# Fitting an antibody to a ribonuclease P protein

At the very tip of our target sequence sat a leucine, a greasy side chain at the end of a short tail. The target was the protein component of ribonuclease P from Desulfitibacter, or possibly one domain of it, and the binder was an antibody Fv.

The target sequence: MVYYKKSENFRIGFSVSKKVGNAVVRNKVKRSLREICRKNLHLFPHGYDFIFIARPKIKGFSYQQVEREVVRKLKEVKL

The starting antibody: VH: DVQLVESGGGLVQPGGSLRLSCTVSGISISSLLMTWVRQAPGKGLEYIGYILSSSNTNYADSVKGRFTISKDTSKNTVYLQMNSLRAEDTAVYYCARAVNMYLILALWGQGTLVTVSS VL: DIQMTQSPSTLSASVGDRVTITCQSSQNLDSEFSVSWYQQKPGKAPKLLIYWTDRLRSGVPSRFSGSGSGTEFTLTISSLQPDDFATYYCAGKQLNSPLTFGQGTKLEIK

Numbering ran sequentially along each chain, without an antibody scheme. A script chose the swaps and applied each set to the best design so far, the current lead. Structures and binding effects alike came from computation, and nothing was measured.

## Variant 1

We began with heavy R97M/V99F in CDR-H3 and light Y51D/W52Q, where the framework met CDR-L2. The starting antibody had no reliable placement on the target, so the old residues had no assignable partners.

When binding was examined, the prediction was a loss relative to the start. The variant's placement was uncertain too, leaving the loss unexplained, and the start remained the current lead.

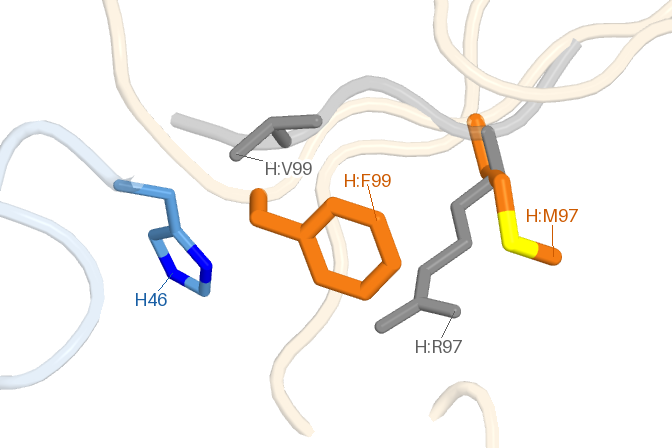
Heavy R97M/V99F near target H46, with the old binder laid onto the new pose, old side chains gray, new ones orange and the target blue. Each close-up shows one of several predicted models, with close polar atoms joined by dashes; the description keeps to bonds found in a majority of the models.

## Variant 2

Next came heavy S28R/L33I in CDR-H1, heavy Y102M in CDR-H3 and light E32D in CDR-L1, again with no trustworthy prior contacts.

Engineered into the current lead, these swaps tightened predicted binding and were carried forward. A definite pose emerged: heavy R28 lay against target E8, heavy I33 against target H46 and heavy M102 against target H42, while light D32 had no stable partner. Arginine plausibly suited its acidic neighbor, but no single swap could claim the gain.

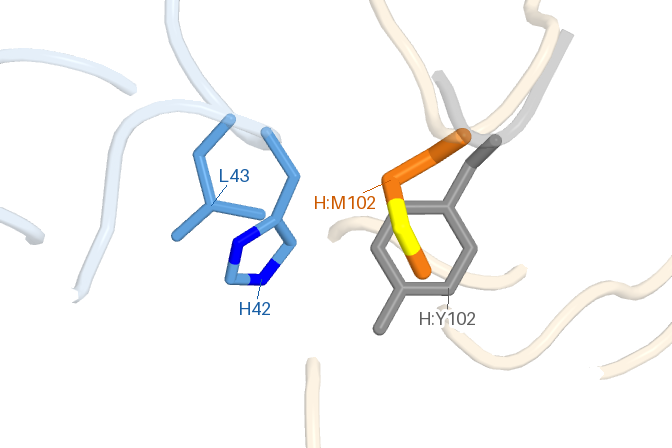
Heavy Y102M beside target H42 and L43.

## Variant 3

Heavy S31T/I33M arrived with light D54E/R55K in CDR-L2. Heavy S31 had touched target E8 and N9, hydrogen-bonding to the former's backbone, and heavy I33 had met target H46. Light R55 had bonded to the backbone of target K75, while light D54 was unengaged.

Modelled affinity was lower, so the current lead stayed. The antibody no longer settled convincingly, suggesting that even conservative swaps could upset the reach and shape these contacts needed.

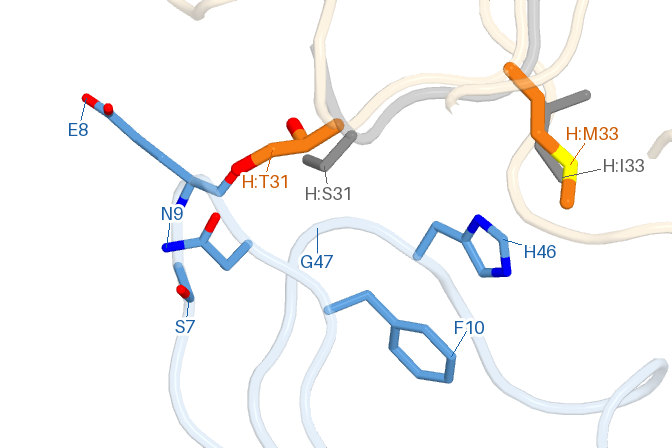
Heavy S31T/I33M with target E8, N9 and H46.

## Variant 4

Here the swaps were heavy N100H and light F33L/Y51D. Heavy N100 had hydrogen-bonded to the target backbone at L43, and light Y51 at target V77 and L79. Light F33 had no consistent contact.

Applied together, they yielded a far looser predicted binder, which lacked a dependable pose and was dropped. Aspartate probably could not span the distance that tyrosine had, and histidine may have been an awkward substitute for a compact amide.

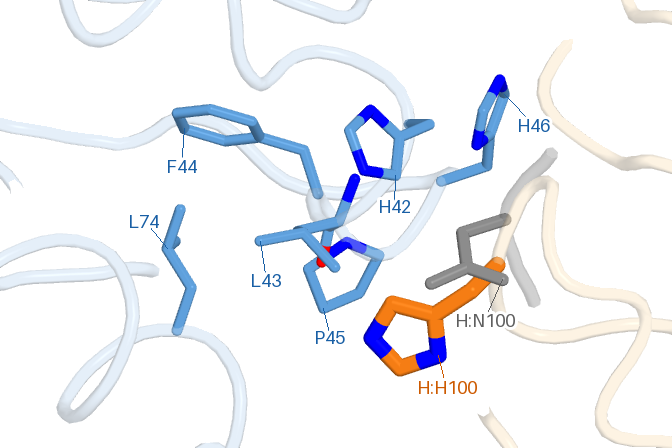
Heavy N100H near target H42 through H46.

## Variant 5

This variant paired heavy I104T in CDR-H3 with light R57K in CDR-L2. The isoleucine had made no lasting target contact, and the arginine had rested on that terminal leucine, target L79.

The calculation gave reason to expect much stronger binding, and both swaps were kept. Yet light K57 still rested on target L79, and heavy T104 still lacked a partner. The contacts at these positions did not explain the gain.

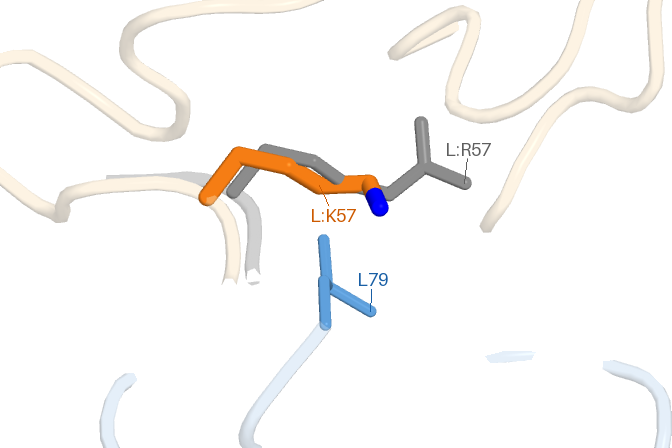
Light R57K beside target L79.

## Variant 6

Then came heavy M102Y/A106D and light F33K/R55I. In the current lead, heavy M102 touched target H42 and L43, and heavy A106 had no regular partner. Light F33 now lay against target L43, L74 and K75, while light R55 hydrogen-bonded to the backbone of target K75 and E76.

The computed result was a large loss of binding, and the set was discarded. No credible pose remained. Lysine likely suited the leucine patch poorly, and isoleucine's side chain could not replace arginine's hydrogen bonds.

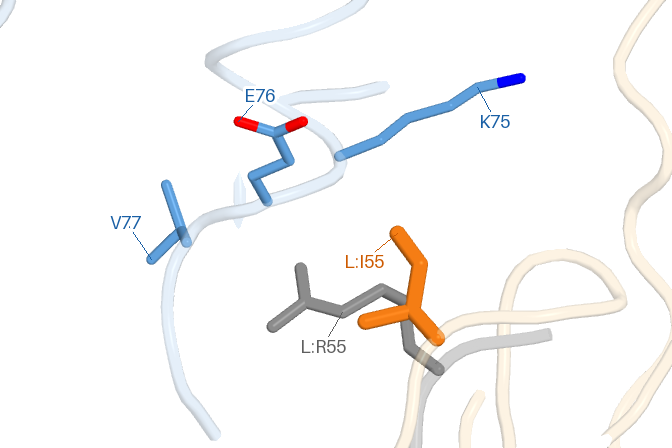
Light R55I with target K75, E76 and V77.

## Variant 7

Heavy S31N/M102A changed the serine bonded to the backbone of target E8 and the methionine covering target H42 and L43.

Built into the current lead, the pair greatly loosened modelled binding and was not retained. Placement became uncertain. Alanine presumably left the target surface uncovered, while asparagine may have been too large for the serine's spot.

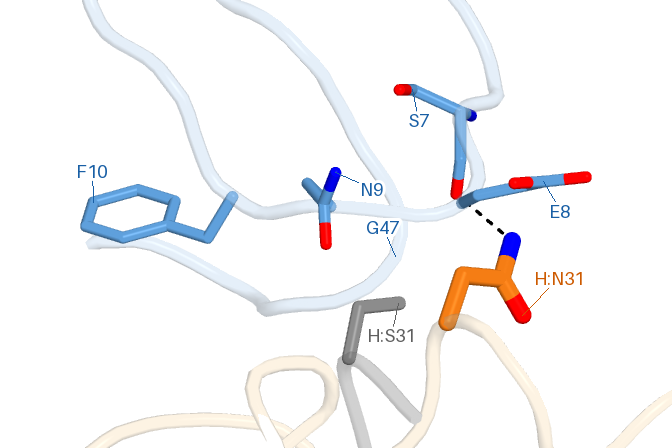
Heavy S31N near target S7 through F10.

## Variant 8

Heavy R28I and light S58N altered opposite ends of the site. The arginine had leaned on target E8, and the serine had hydrogen-bonded to target L79 through backbone and side chain alike.

Predicted affinity was similar, and the current lead stayed unchanged. Heavy I28 still leaned on target E8, and light N58 kept only the backbone-to-backbone bond. Apparently neither the arginine's charge nor the serine's hydroxyl was essential.

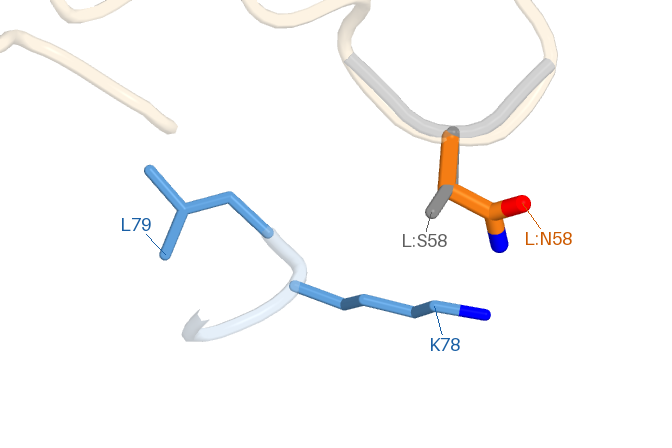
Light S58N beside target K78 and L79.

## Variant 9

Heavy T57I/M101L came with light L95Y. Heavy T57, in CDR-H2, had no settled contact. Heavy M101 and light L95, in the third loop of each chain, both touched target H42, the methionine adding a backbone-to-backbone hydrogen bond.

These swaps yielded a tighter binder in the prediction, which became the current lead. The contacts with target H42 persisted, heavy I57 stayed unengaged, and the unchanged heavy L52 newly reached target H46. A subtle repositioning of CDR-H2 may have helped.

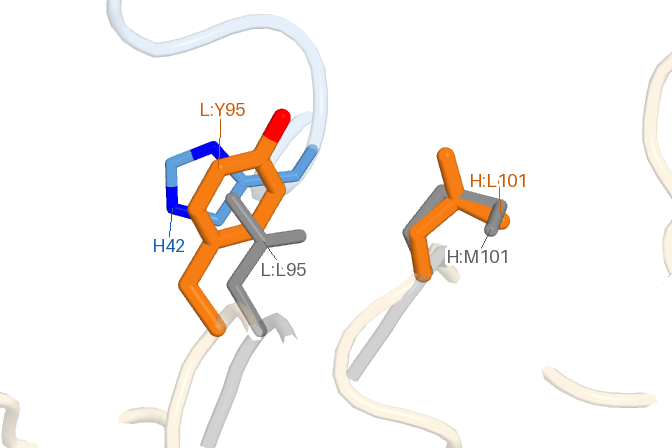
Heavy M101L and light L95Y around target H42.

## Variant 10

Next were heavy L101V and light Y51D/R55V. The leucine had held target H42, while the tyrosine and arginine had hydrogen-bonded to the target backbone at K75, E76, V77 and L79.

There was reason to expect much weaker binding, so the current lead stood. The variant could not be placed with confidence, probably because the shorter light-chain side chains gave up their grip on the target's helix end and tail.

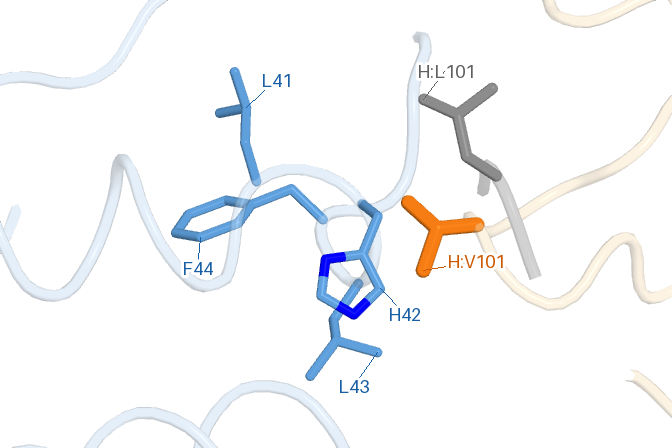
Heavy L101V near target H42 and L43, with the variant laid onto the earlier design's pose.

## Variant 11

This set was heavy L32D with light D32T/F33L/Y51D. Heavy L32 had grazed target H46 and G47. Light D32 had formed a salt bridge with target K75, light F33 had covered the leucine patch, and light Y51 had held the tail.

Binding, as computed, fell far below the current lead's. Neither new aspartate found a steady partner, and light T32 and L33 merely brushed target L43 and V71, respectively. Light W52 traded target V77 and L79 for L43 and V71, suggesting that the light chain had slipped off the tail.

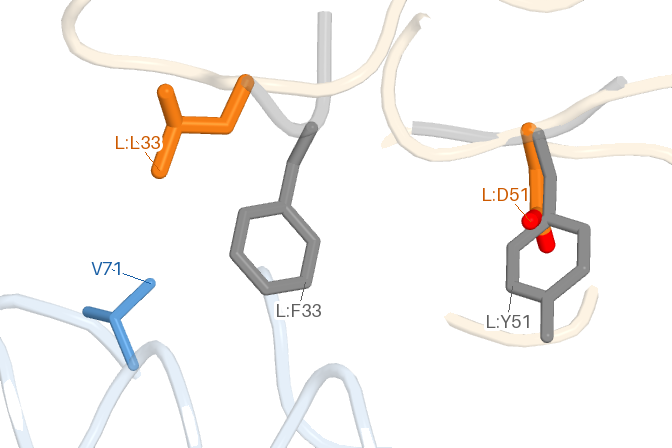
Light F33L/Y51D near target V71, with the old binder laid onto the new pose.

## Variant 12

Heavy L101F joined light D32I/F33Y/Y95E. Heavy L101 and light Y95 had both met target H42, while light D32 and F33 shared target K75.

Introduced together, the swaps loosened predicted binding and were set aside. Still, new contacts appeared: heavy F101 reached target H46, light Y33 hydrogen-bonded to the backbone of target V71 and K75, and light E95 bonded to target H42. Losing the salt bridge to target K75 may have outweighed those additions.

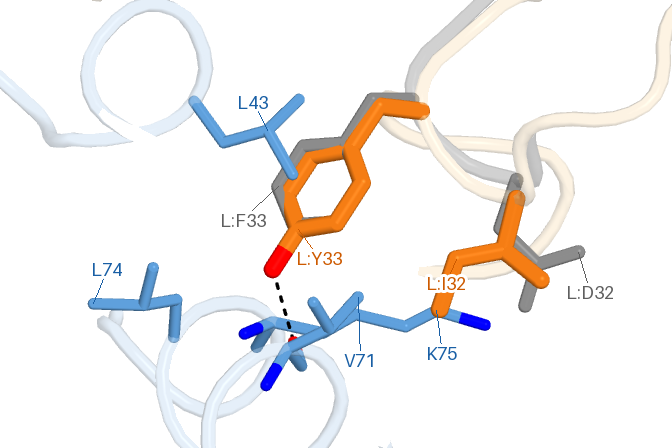
Light D32I/F33Y with target L43, V71, L74 and K75.

## Variant 13

Heavy I33T/L52S and light F33Y each introduced a hydroxyl. The old heavy-chain residues had both pressed against target H46, and the phenylalanine against target L43, L74 and K75.

Expected affinity was far lower than the current lead's, and no clear pose survived. Light Y33 had been compatible with a pose in variant 12, so suspicion fell more on the smaller, polar heavy-chain side chains.

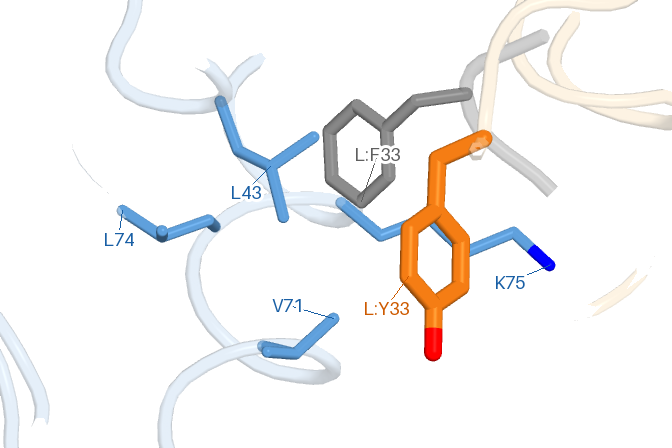
Light F33Y near target L43, V71, L74 and K75.

## Variant 14

Heavy N100I and light Y51F made two polar residues hydrophobic. The asparagine had hydrogen-bonded to the backbone of target L43, and the tyrosine to that of target V77 and L79.

The pair yielded a much looser modelled binder and was not adopted. Heavy I100 spread across target L43, F44 and P45, and light F51 still touched target L79, but the hydrogen bonds were gone. Extra packing apparently could not compensate for leaving the target backbone unpartnered.

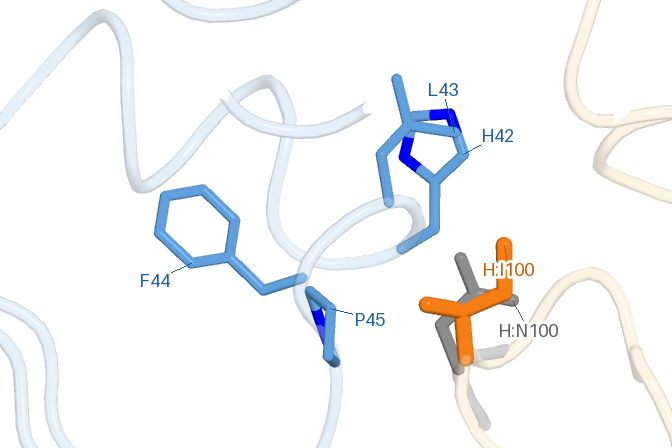
Heavy N100I beside target H42 through P45.

## Variant 15

Heavy M102H came with light F33I/K57Y. The methionine and phenylalanine had converged on target L43, and the lysine had lain along target L79.

The prediction pointed to far weaker binding, leaving the current lead in place. Without a reliable pose the cause was unclear, though polar histidine and branched isoleucine may have fitted poorly around target L43.

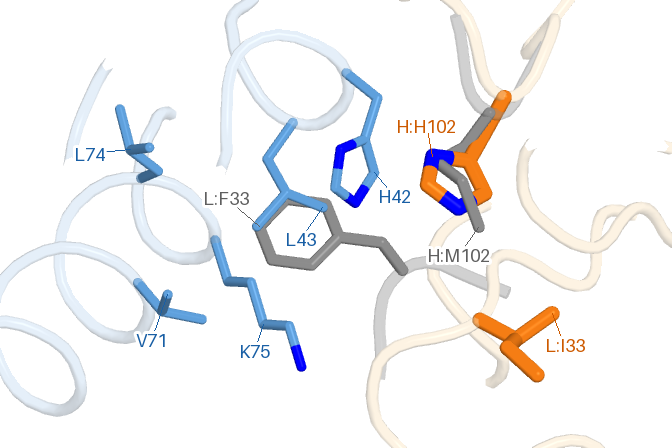
Heavy M102H and light F33I with target H42, L43, L74 and K75.

## Variant 16

Heavy S30Y/N100Q accompanied light D32W/F33V. Heavy S30 had skimmed target E8, and heavy N100 had bonded to the backbone of target L43. Light D32 had supplied the salt bridge, and light F33 had covered the leucine patch.

The computed result was a large loss against the current lead. Heavy Y30 made only glancing contact, and heavy Q100 lost the hydrogen bond, perhaps through its extra length. Light W32 touched target V71 and K75 without pairing charges, light V33 reached only target L43, and some tail contacts also disappeared.

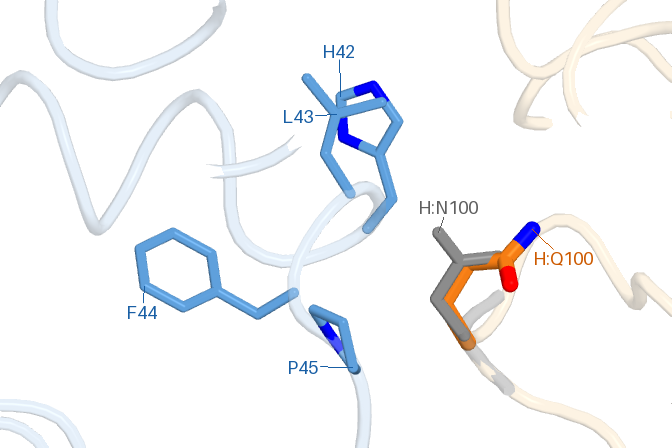
Heavy N100Q beside target H42 through P45.

## What the target asked of a binder

The best design was variant 9, predicted to bind far better than the start. It carried heavy S28R/L33I/T57I/M101L/Y102M/I104T and light E32D/R57K/L95Y.

Its sequence: VH: DVQLVESGGGLVQPGGSLRLSCTVSGIRISSLIMTWVRQAPGKGLEYIGYILSSSNINYADSVKGRFTISKDTSKNTVYLQMNSLRAEDTAVYYCARAVNLMLTLALWGQGTLVTVSS VL: DIQMTQSPSTLSASVGDRVTITCQSSQNLDSDFSVSWYQQKPGKAPKLLIYWTDRLKSGVPSRFSGSGSGTEFTLTISSLQPDDFATYYCAGKQYNSPLTFGQGTKLEIK

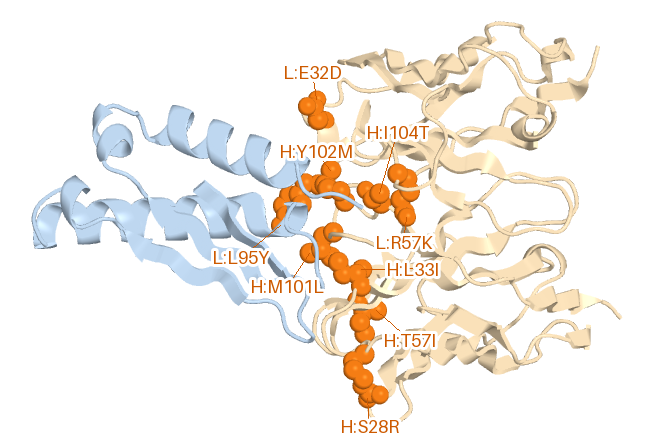
The final complex, with the target pale blue, the binder pale orange and side chains that differ from the start as orange spheres.

Because swaps always came in groups, our lessons about single positions remained inferences. Above all, the predictions favored side chains that hydrogen-bonded to the target's backbone: heavy S31 at target E8, heavy N100 at target L43, light R55 at target K75 and E76, and light Y51 at target V77 and L79.

They also favored well-fitted packing, with heavy I33 and L52 on target H46, heavy L101, heavy M102 and light Y95 around target H42, and light F33 over target L43 and L74. An acidic residue at light 32 complemented target K75, while heavy 28 and light 58 appeared tolerant.

The predictions disfavored shrinking the hydrophobic residues or making them polar, giving up the salt bridge, and replacing those four backbone-binding side chains, even with close chemical relatives.